Nanobody variants against an IS66 family transposase

The target was an IS66 family transposase from Acidiferrobacter sp.

Target sequence: CPPPSRCAMACRATPPAFDTVTSSCLAHARRKYVELTETFPEEVRFVLETLREVYITDARAHQEGLTPELRLLRHQAESAPRMAILEQWMRTQFEERRIEPNSTLGAAIRYMQKRWPELTLFLRVPGAPLDNNAKGF

Starting nanobody, numbered sequentially along the chain: QVQLQESGGGLVQPGGSLRLSCAASGTISRYSILGWYRQAPGKERELVASIGDGRATVYAESVEGRFTISRDNVKNTLYLQMNSLKPEDTAMYYCRDFNSQSWGQGTQVTVSS

Predicted complex (target, then binder):
Amino acid sequence: CPPPSRCAMACRATPPAFDTVTSSCLAHARRKYVELTETFPEEVRFVLETLREVYITDARAHQEGLTPELRLLRHQAESAPRMAILEQWMRTQFEERRIEPNSTLGAAIRYMQKRWPELTLFLRVPGAPLDNNAKGF
Amino acid sequence: QVQLQESGGGLVQPGGSLRLSCAASGTISRYSILGWYRQAPGKERELVASIGDGRATVYAESVEGRFTISRDNVKNTLYLQMNSLKPEDTAMYYCRDFNSQSWGQGTQVTVSS
Repeated sequence: CPPPSRCAMACRATPPAFDTVTSSCLAHARRKYVELTETFPEEVRFVLETLREVYITDARAHQEGLTPELRLLRHQAESAPRMAILEQWMRTQFEERRIEPNSTLGAAIRYMQKRWPELTLFLRVPGAPLDNNAKGF
Repeated sequence: QVQLQESGGGLVQPGGSLRLSCAASGTISRYSILGWYRQAPGKERELVASIGDGRATVYAESVEGRFTISRDNVKNTLYLQMNSLKPEDTAMYYCRDFNSQSWGQGTQVTVSS
């Protein structure tokens, strides 16, 4: 895995479904859930649909030519409430004993929880990658 | 496209209670996040409460402990139970389906003696 100071594709990256450069922290987290679709379809669908909307918001902000500061404001208005619910949803799974902590879904949730500050950096810092900006990599 | 209609607002004294409802004209995905926003005169619309899959809920600090959001996926209806109402809660209240980005027309809540 990459050094702690980077949210990068350095860890065993696999090709994304699209030929796009997206935030490798969110993309990596998303992939963990995609692999669970057959086993945990309801939980996975909620997580993936939530993340998809964040990607759509980001894509629109870039297509509109927004500055890093304006993209931050767009994400704070549209993506932050989604990420807040997702964070609470993850806690609810364990607190209400809806999943076994040692299951593959439990592991995926714990991975996301442990990296939450990095995964949500795009809500606090202008220009922070949801798209990691490594288009030439 | 989902159309949303709020109801249940009204005039109430401080300390009173109201229950808002938001009915949808079609099926809302049970995986969509639903929310209640409010807008007081001269202020920006703010998120008051949201609810996701299962029982995951998030509340604004100013209403936590007093308001309860809930949803009935069979009836395609979102609710907001508002207890211990304060004059500061006076606003137009709107429901939102996050995935369709639909808003309702709003229902007025007025808390005054």

Every structure and effect described here was computed, and none was measured.

1. The first variant introduced A56N in CDR2 and Q101N in CDR3. Binder Ala56 had rested against target Trp89, while Gln101 only grazed target Arg60. Predicted binding was much weaker than for the starting design, which remained the current lead. The variant could not be placed reliably on the target; a larger, polar side chain at 56 may have suited the tryptophan surface poorly.

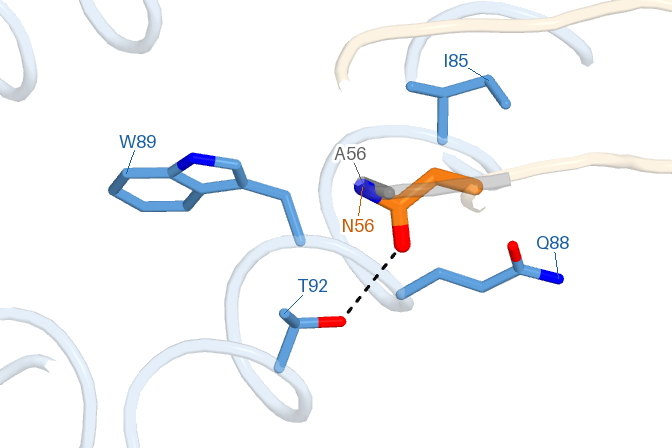
A56N near target Ile85, Gln88 and Trp89, with the old side chain in gray, the new in orange and target residues in blue. Only one of the repeated predictions is pictured each time, with dashes for its possible hydrogen bonds; a bond that most other predictions lack is treated as absent in the text.

2. G52L and G54P replaced two CDR2 glycines. Gly52 had lightly brushed target Phe46 and Ile85, and Gly54 target Arg98. The modelled interface improved, and both mutations entered the current lead. Leu52 nestled against target Phe46, Ile85 and Trp89, whereas Pro54 made no lasting contact. Binder Asp53 gained a salt bridge to target Arg98, Ile33 shifted from target Arg82 to Phe46, and Tyr31 reached target Trp89 while losing its hydrogen bond to Glu42 and its contact with Arg45. Leucine probably filled a hydrophobic gap and proline may have stiffened the loop, but their contributions were not separated.

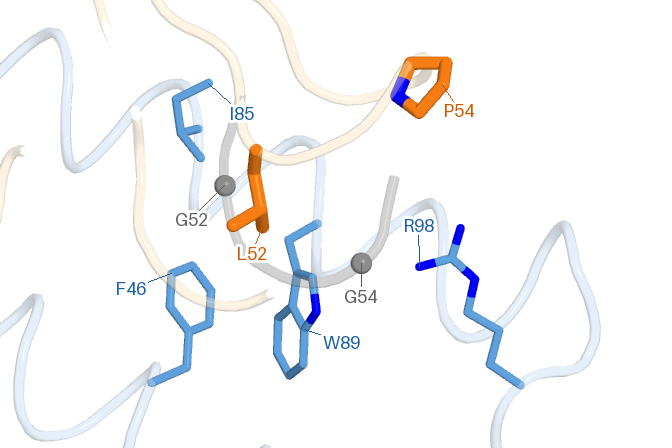
G52L and G54P with target Phe46, Ile85, Trp89 and Arg98.

3. Y31H in CDR1 was paired with I51T in CDR2. Tyr31 had lain against target Glu42, Phe46 and Trp89, and Ile51 scarcely reached target Ile85. The variant was predicted to bind worse and was dropped. His31 hydrogen-bonded to target Glu42 and met Arg45, but left the aromatic residues. Despite some new contacts elsewhere, the salt bridges from binder Arg30 to target Glu42 and from binder Arg55 to target Glu95 disappeared. The gains apparently did not repay these losses.

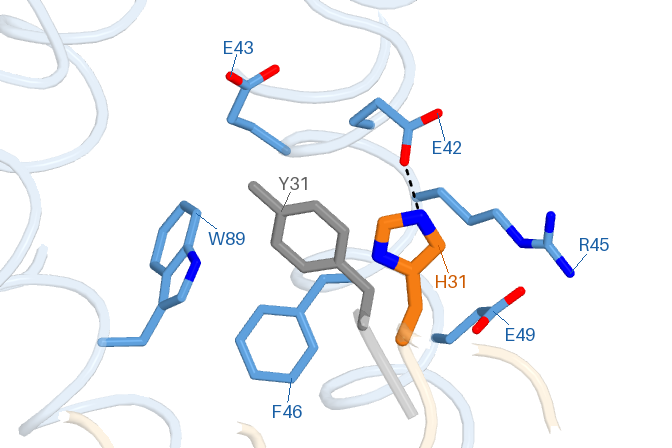
Y31H with target Glu42, Arg45, Phe46 and Trp89.

4. S50R and R55G both lay in CDR2. Ser50 had skimmed target Ile85, and Arg55 had formed salt bridges with target Glu95 and Glu96. The pair was computed to be strongly unfavorable. No dependable binding geometry emerged; removing the charge pairing or pushing an arginine toward a hydrophobic residue could each have been responsible.

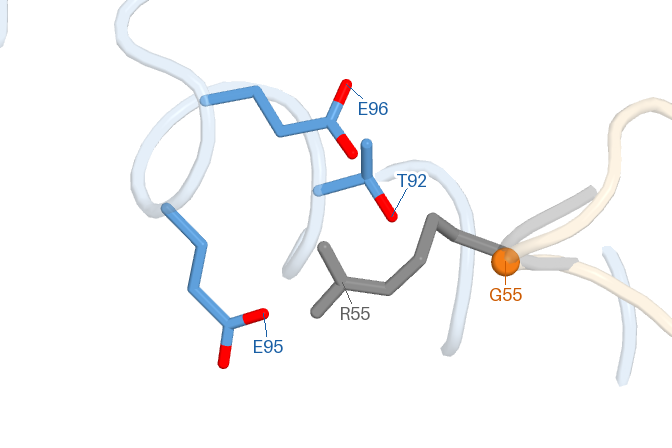
R55G, overlaid on the current lead's pose, with target Thr92, Glu95 and Glu96.

5. Y31L and D53Y altered the tyrosine lying on target Glu42, Phe46 and Trp89 and the aspartate paired with target Arg98. They were predicted to impair binding severely. The complex was too uncertain for contacts to be read, but leucine lacks a flat aromatic face and tyrosine cannot supply aspartate's negative charge, so either loss may have mattered.

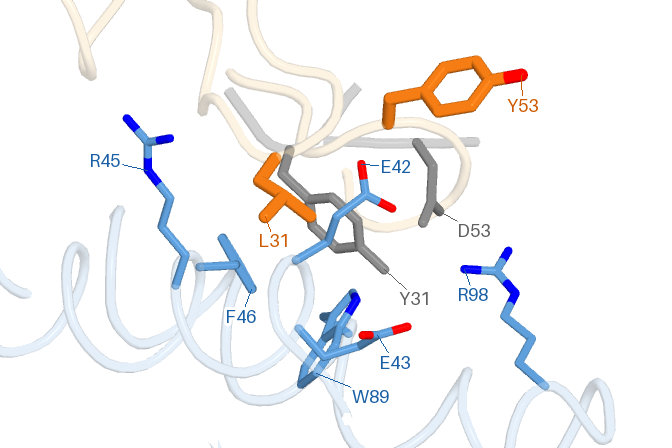
Y31L and D53Y, overlaid on the current lead's pose, with target Phe46, Trp89 and Arg98.

6. Y31H was next combined with A56D. In the current lead, Tyr31 covered target Glu42, Phe46 and Trp89, and Ala56 sat against target Ile85 and Gln88. Predicted binding was far weaker, with no trustworthy placement. Because the histidine had cost less alongside I51T in variant 3, a carboxylate beside target Ile85 probably added a penalty of its own.

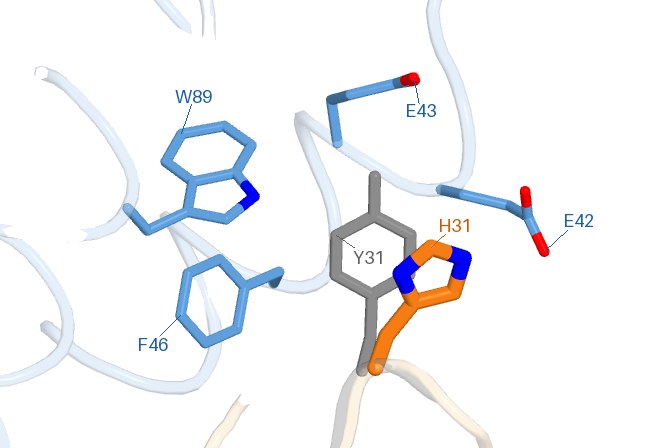
Y31H, overlaid on the current lead's pose, with target Glu42, Phe46 and Trp89.

7. Y31A shortened the side chain contacting target Glu42, Phe46 and Trp89, and S50N enlarged one at the fringe of target Ile85. This variant was predicted to bind much worse. Its orientation was unresolved, although a methyl group seemed unlikely to cover the surface that the ring had occupied.

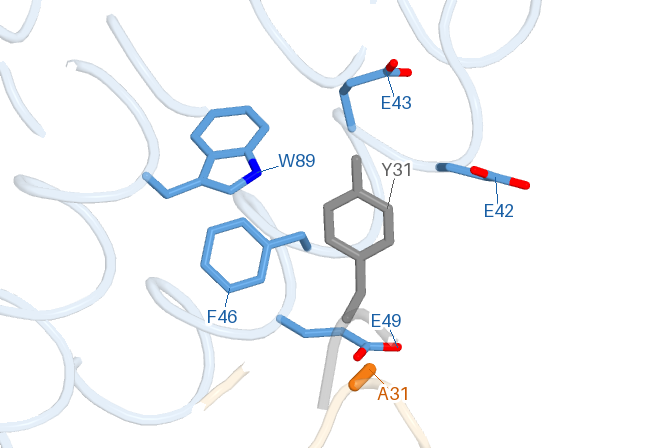
Y31A with target Glu42, Phe46 and Trp89.

8. R30Y replaced the CDR1 arginine salt-bridged to target Glu42, and L52M replaced the leucine among target Phe46, Ile85 and Trp89. The modelled interface deteriorated sharply, and no new contacts could be assigned. Loss of the charge pair and the greater flexibility of methionine were both plausible causes.

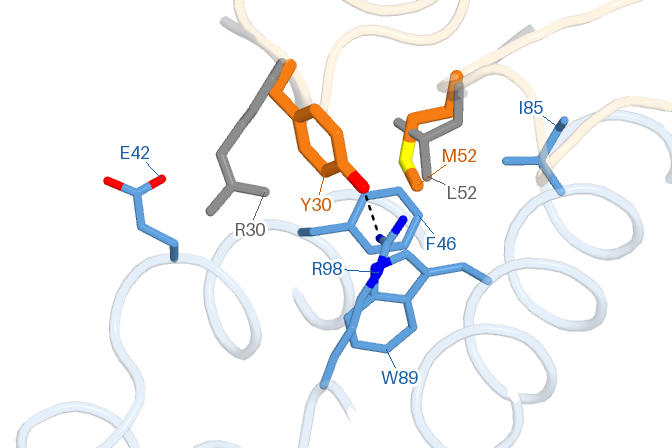
R30Y and L52M with target Glu42, Phe46, Ile85 and Trp89.

9. I33M in CDR1 came with N99R in CDR3. Ile33 had touched target Phe46 and Ile85, and Asn99 had hydrogen-bonded to target Glu49. Predicted binding was essentially unchanged, so the current lead was kept. Met33 contacted target Arg82 and Ile85. Arg99 formed a salt bridge with target Glu49 but also lay against the like-charged Arg45. Binder Tyr31 gained a hydrogen bond to target Glu43, while Arg30 lost its bridge to target Glu42. The gains and losses appeared to cancel.

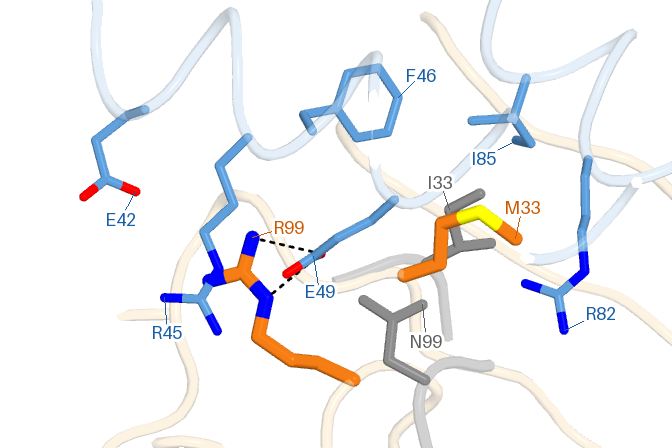
I33M and N99R with target Arg45, Phe46, Glu49, Arg82 and Ile85.

10. L52G restored the original glycine, and A56N accompanied it. Leu52 had contacted target Phe46, Ile85 and Trp89, and Ala56 target Ile85 and Gln88. The combination was computed to be highly unfavorable and gave no credible complex. It probably stripped nonpolar cover from the target's hydrophobic patch while bringing an amide to its edge.

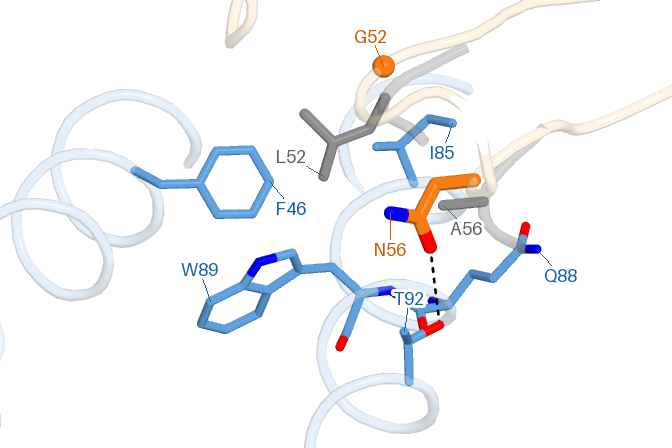
L52G and A56N with target Phe46, Ile85, Gln88 and Trp89.

11. R30K and Y31M changed neighboring CDR1 residues. Arg30 had paired with target Glu42, and Tyr31 had leaned on target Glu42, Phe46 and Trp89. Predicted binding became much weaker. Lys30 hardly reached target Glu42, and Met31 retained only target Phe46, although binder Arg96 gained a salt bridge to target Glu78. Preserving charge and hydrophobicity was seemingly insufficient without the original reach and shape.

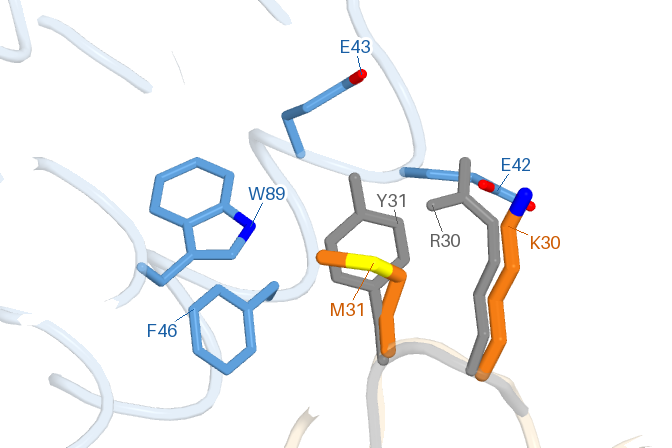
R30K and Y31M with target Glu42, Phe46 and Trp89.

12. Y31E and D53E put glutamates where the binder had contacted target Glu42, Phe46 and Trp89 and bridged to target Arg98. The variant was predicted to bind far worse and could not be positioned with confidence. Binder Glu31 may have been repelled by target Glu42 and Glu43; the effect of lengthening the acid at binder position 53 could not be distinguished.

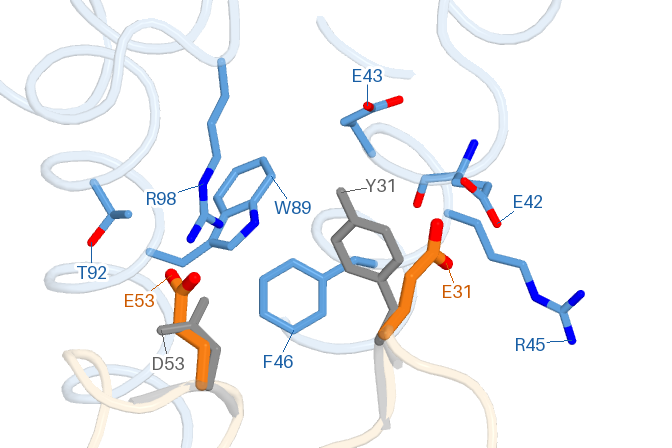
Y31E and D53E, overlaid on the current lead's pose, with target Glu42, Glu43, Phe46 and Arg98.

13. D53G and R55A replaced the charged CDR2 residues, Asp53 having paired with target Arg98 and Arg55 with target Glu95 and Glu96. These mutations were predicted to impair binding greatly. No reliable arrangement was found, consistent with those salt bridges helping to orient the loop.

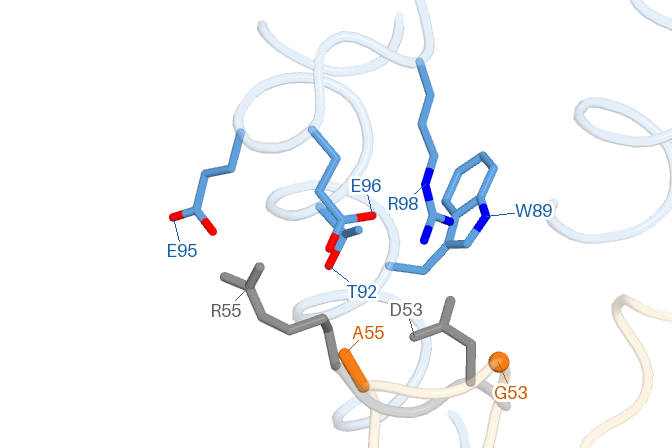
D53G and R55A, overlaid on the current lead's pose, with target Glu95, Glu96 and Arg98.

14. I51W and A56I added hydrophobic bulk to CDR2. Ile51 had made only marginal contact with target Ile85, while Ala56 rested on target Ile85 and Gln88. The modelled interface deteriorated markedly. Trp51 remained marginal, Ile56 extended its contacts to target Trp89 and Thr92, and binder Arg55 lost its bridge to target Glu95. The contacts did not readily explain so large a decline, though crowding of the loop was possible.

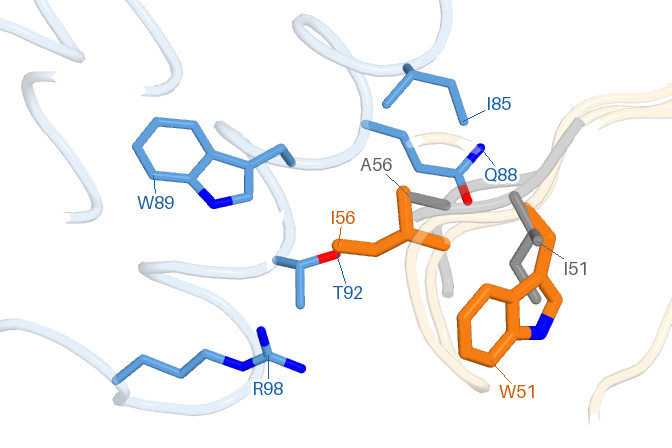
I51W and A56I with target Ile85, Gln88, Trp89 and Thr92.

15. Y31Q and L52V changed residues that shared target Phe46 and Trp89, with Tyr31 also meeting target Glu42 and Leu52 target Ile85. Much weaker binding was predicted, and the binding mode was uncertain. A polar amide and a shorter aliphatic side chain probably covered the aromatic patch poorly.

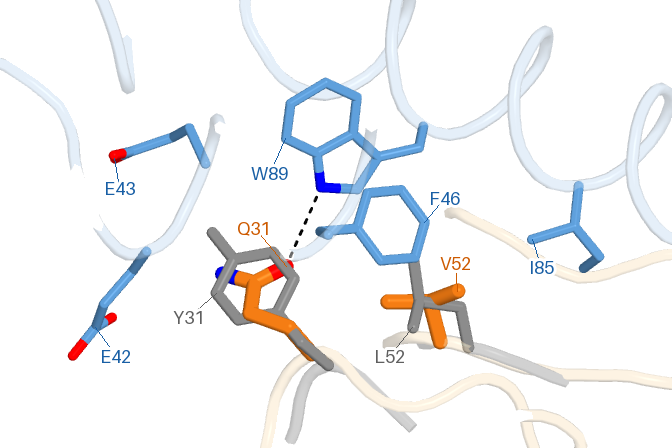
Y31Q and L52V with target Glu42, Phe46, Ile85 and Trp89.

16. S50I and L52F enlarged the serine that grazed target Ile85 and the leucine set against target Phe46, Ile85 and Trp89. The pair was computed to be very unfavorable. Ile50 met target Pro81 and Ile85, while Phe52 kept only target Phe46 and Trp89. Binder Tyr31 left those aromatic residues for target Arg45. Binder Arg55 lost target Glu95, gained a backbone hydrogen bond with Thr92 and approached the like-charged Arg98. The added bulk may have displaced these neighbors.

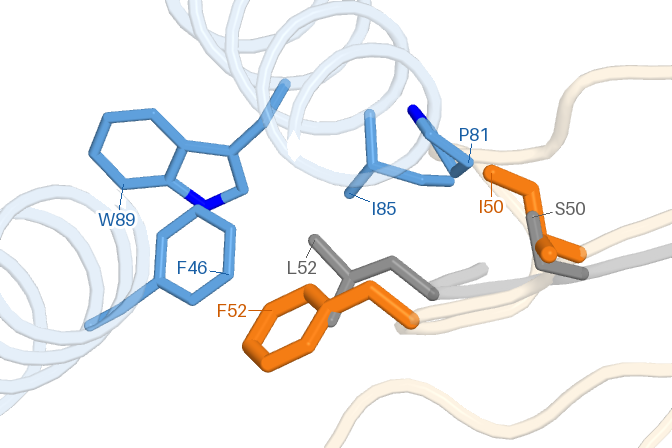
S50I and L52F with target Phe46, Pro81, Ile85 and Trp89.

17. Y31F in CDR1 was combined with F98M in CDR3. Tyr31 had contacted target Glu42, Phe46 and Trp89, and Phe98 had lain along target Arg82. Predicted binding was stronger, and this variant became the current lead. Phe31 kept the tyrosine's partners, and Met98 stayed on target Arg82 while adding a backbone hydrogen bond with it. Removing the hydroxyl may have eased burial of the ring, and methionine may have let CDR3 settle closer, but neither mutation was tested alone.

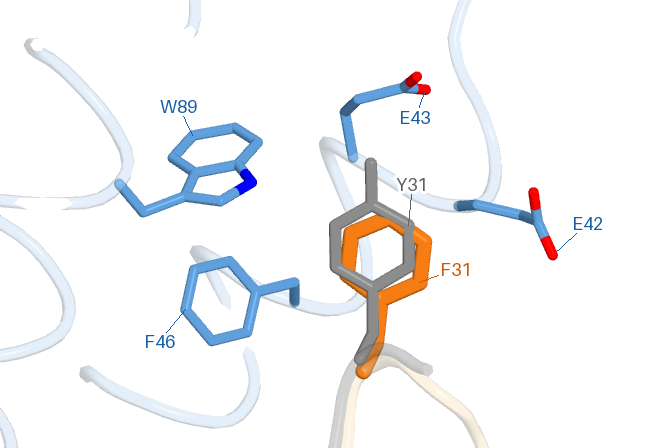
Y31F with target Glu42, Phe46 and Trp89.

18. A56G removed a methyl group touching target Ile85. R96N replaced a CDR3 arginine that bridged to target Glu78 while lying near the like-charged Arg82. The variant was predicted to bind much worse and was not retained. Gly56 only brushed target Ile85 and Gln88, and Asn96 had no persistent partner. Hydrogen bonds from binder Asn99 and Gln101 to target Glu49 and Glu53, respectively, also vanished. These losses probably outweighed any relief of charge repulsion.

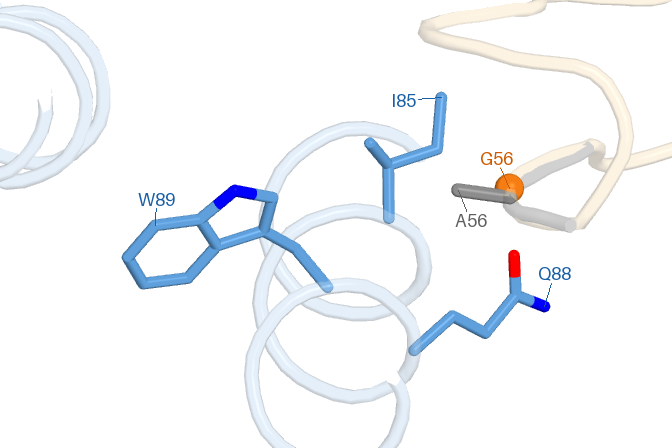
A56G with target Ile85, Gln88 and Trp89.

The best design overall was variant 17, which carried Y31F, G52L, G54P and F98M. It had a confidently modelled interface and was predicted to bind far better than the starting nanobody.

Final sequence: QVQLQESGGGLVQPGGSLRLSCAASGTISRFSILGWYRQAPGKERELVASILDPRATVYAESVEGRFTISRDNVKNTLYLQMNSLKPEDTAMYYCRDMNSQSWGQGTQVTVSS

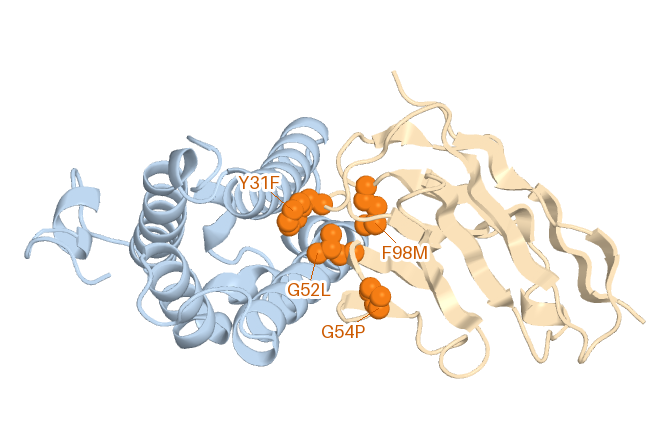
The whole final complex, with the target in pale blue, the binder in pale orange and side chains that differ from the start as orange spheres.

The predictions favored close-fitting hydrophobic cover of target Phe46, Ile85 and Trp89, although mutations always came in pairs, so individual preferences remained inferences. On the binder, this meant phenylalanine or tyrosine at 31, leucine at 52 and a small alanine at 56, supported by Ile33 and Val58. Pro54 accompanied these without a steady contact, and Met98 lay on target Arg82.

Around that patch, the predictions favored complementary charges: binder Arg30 opposite target Glu42, binder Asp53 opposite target Arg98, binder Arg55 opposite target Glu95 and Glu96, and binder Arg96 opposite target Glu78. Binder Asn99 and Gln101 added hydrogen bonds along the target helix bearing Glu49, Glu53 and Arg60. The predictions disfavored variants that removed those charged side chains, put histidine or a nonaromatic residue at 31, replaced Leu52 or Ala56, or enlarged positions 50 and 51, even where the extra bulk made new contacts.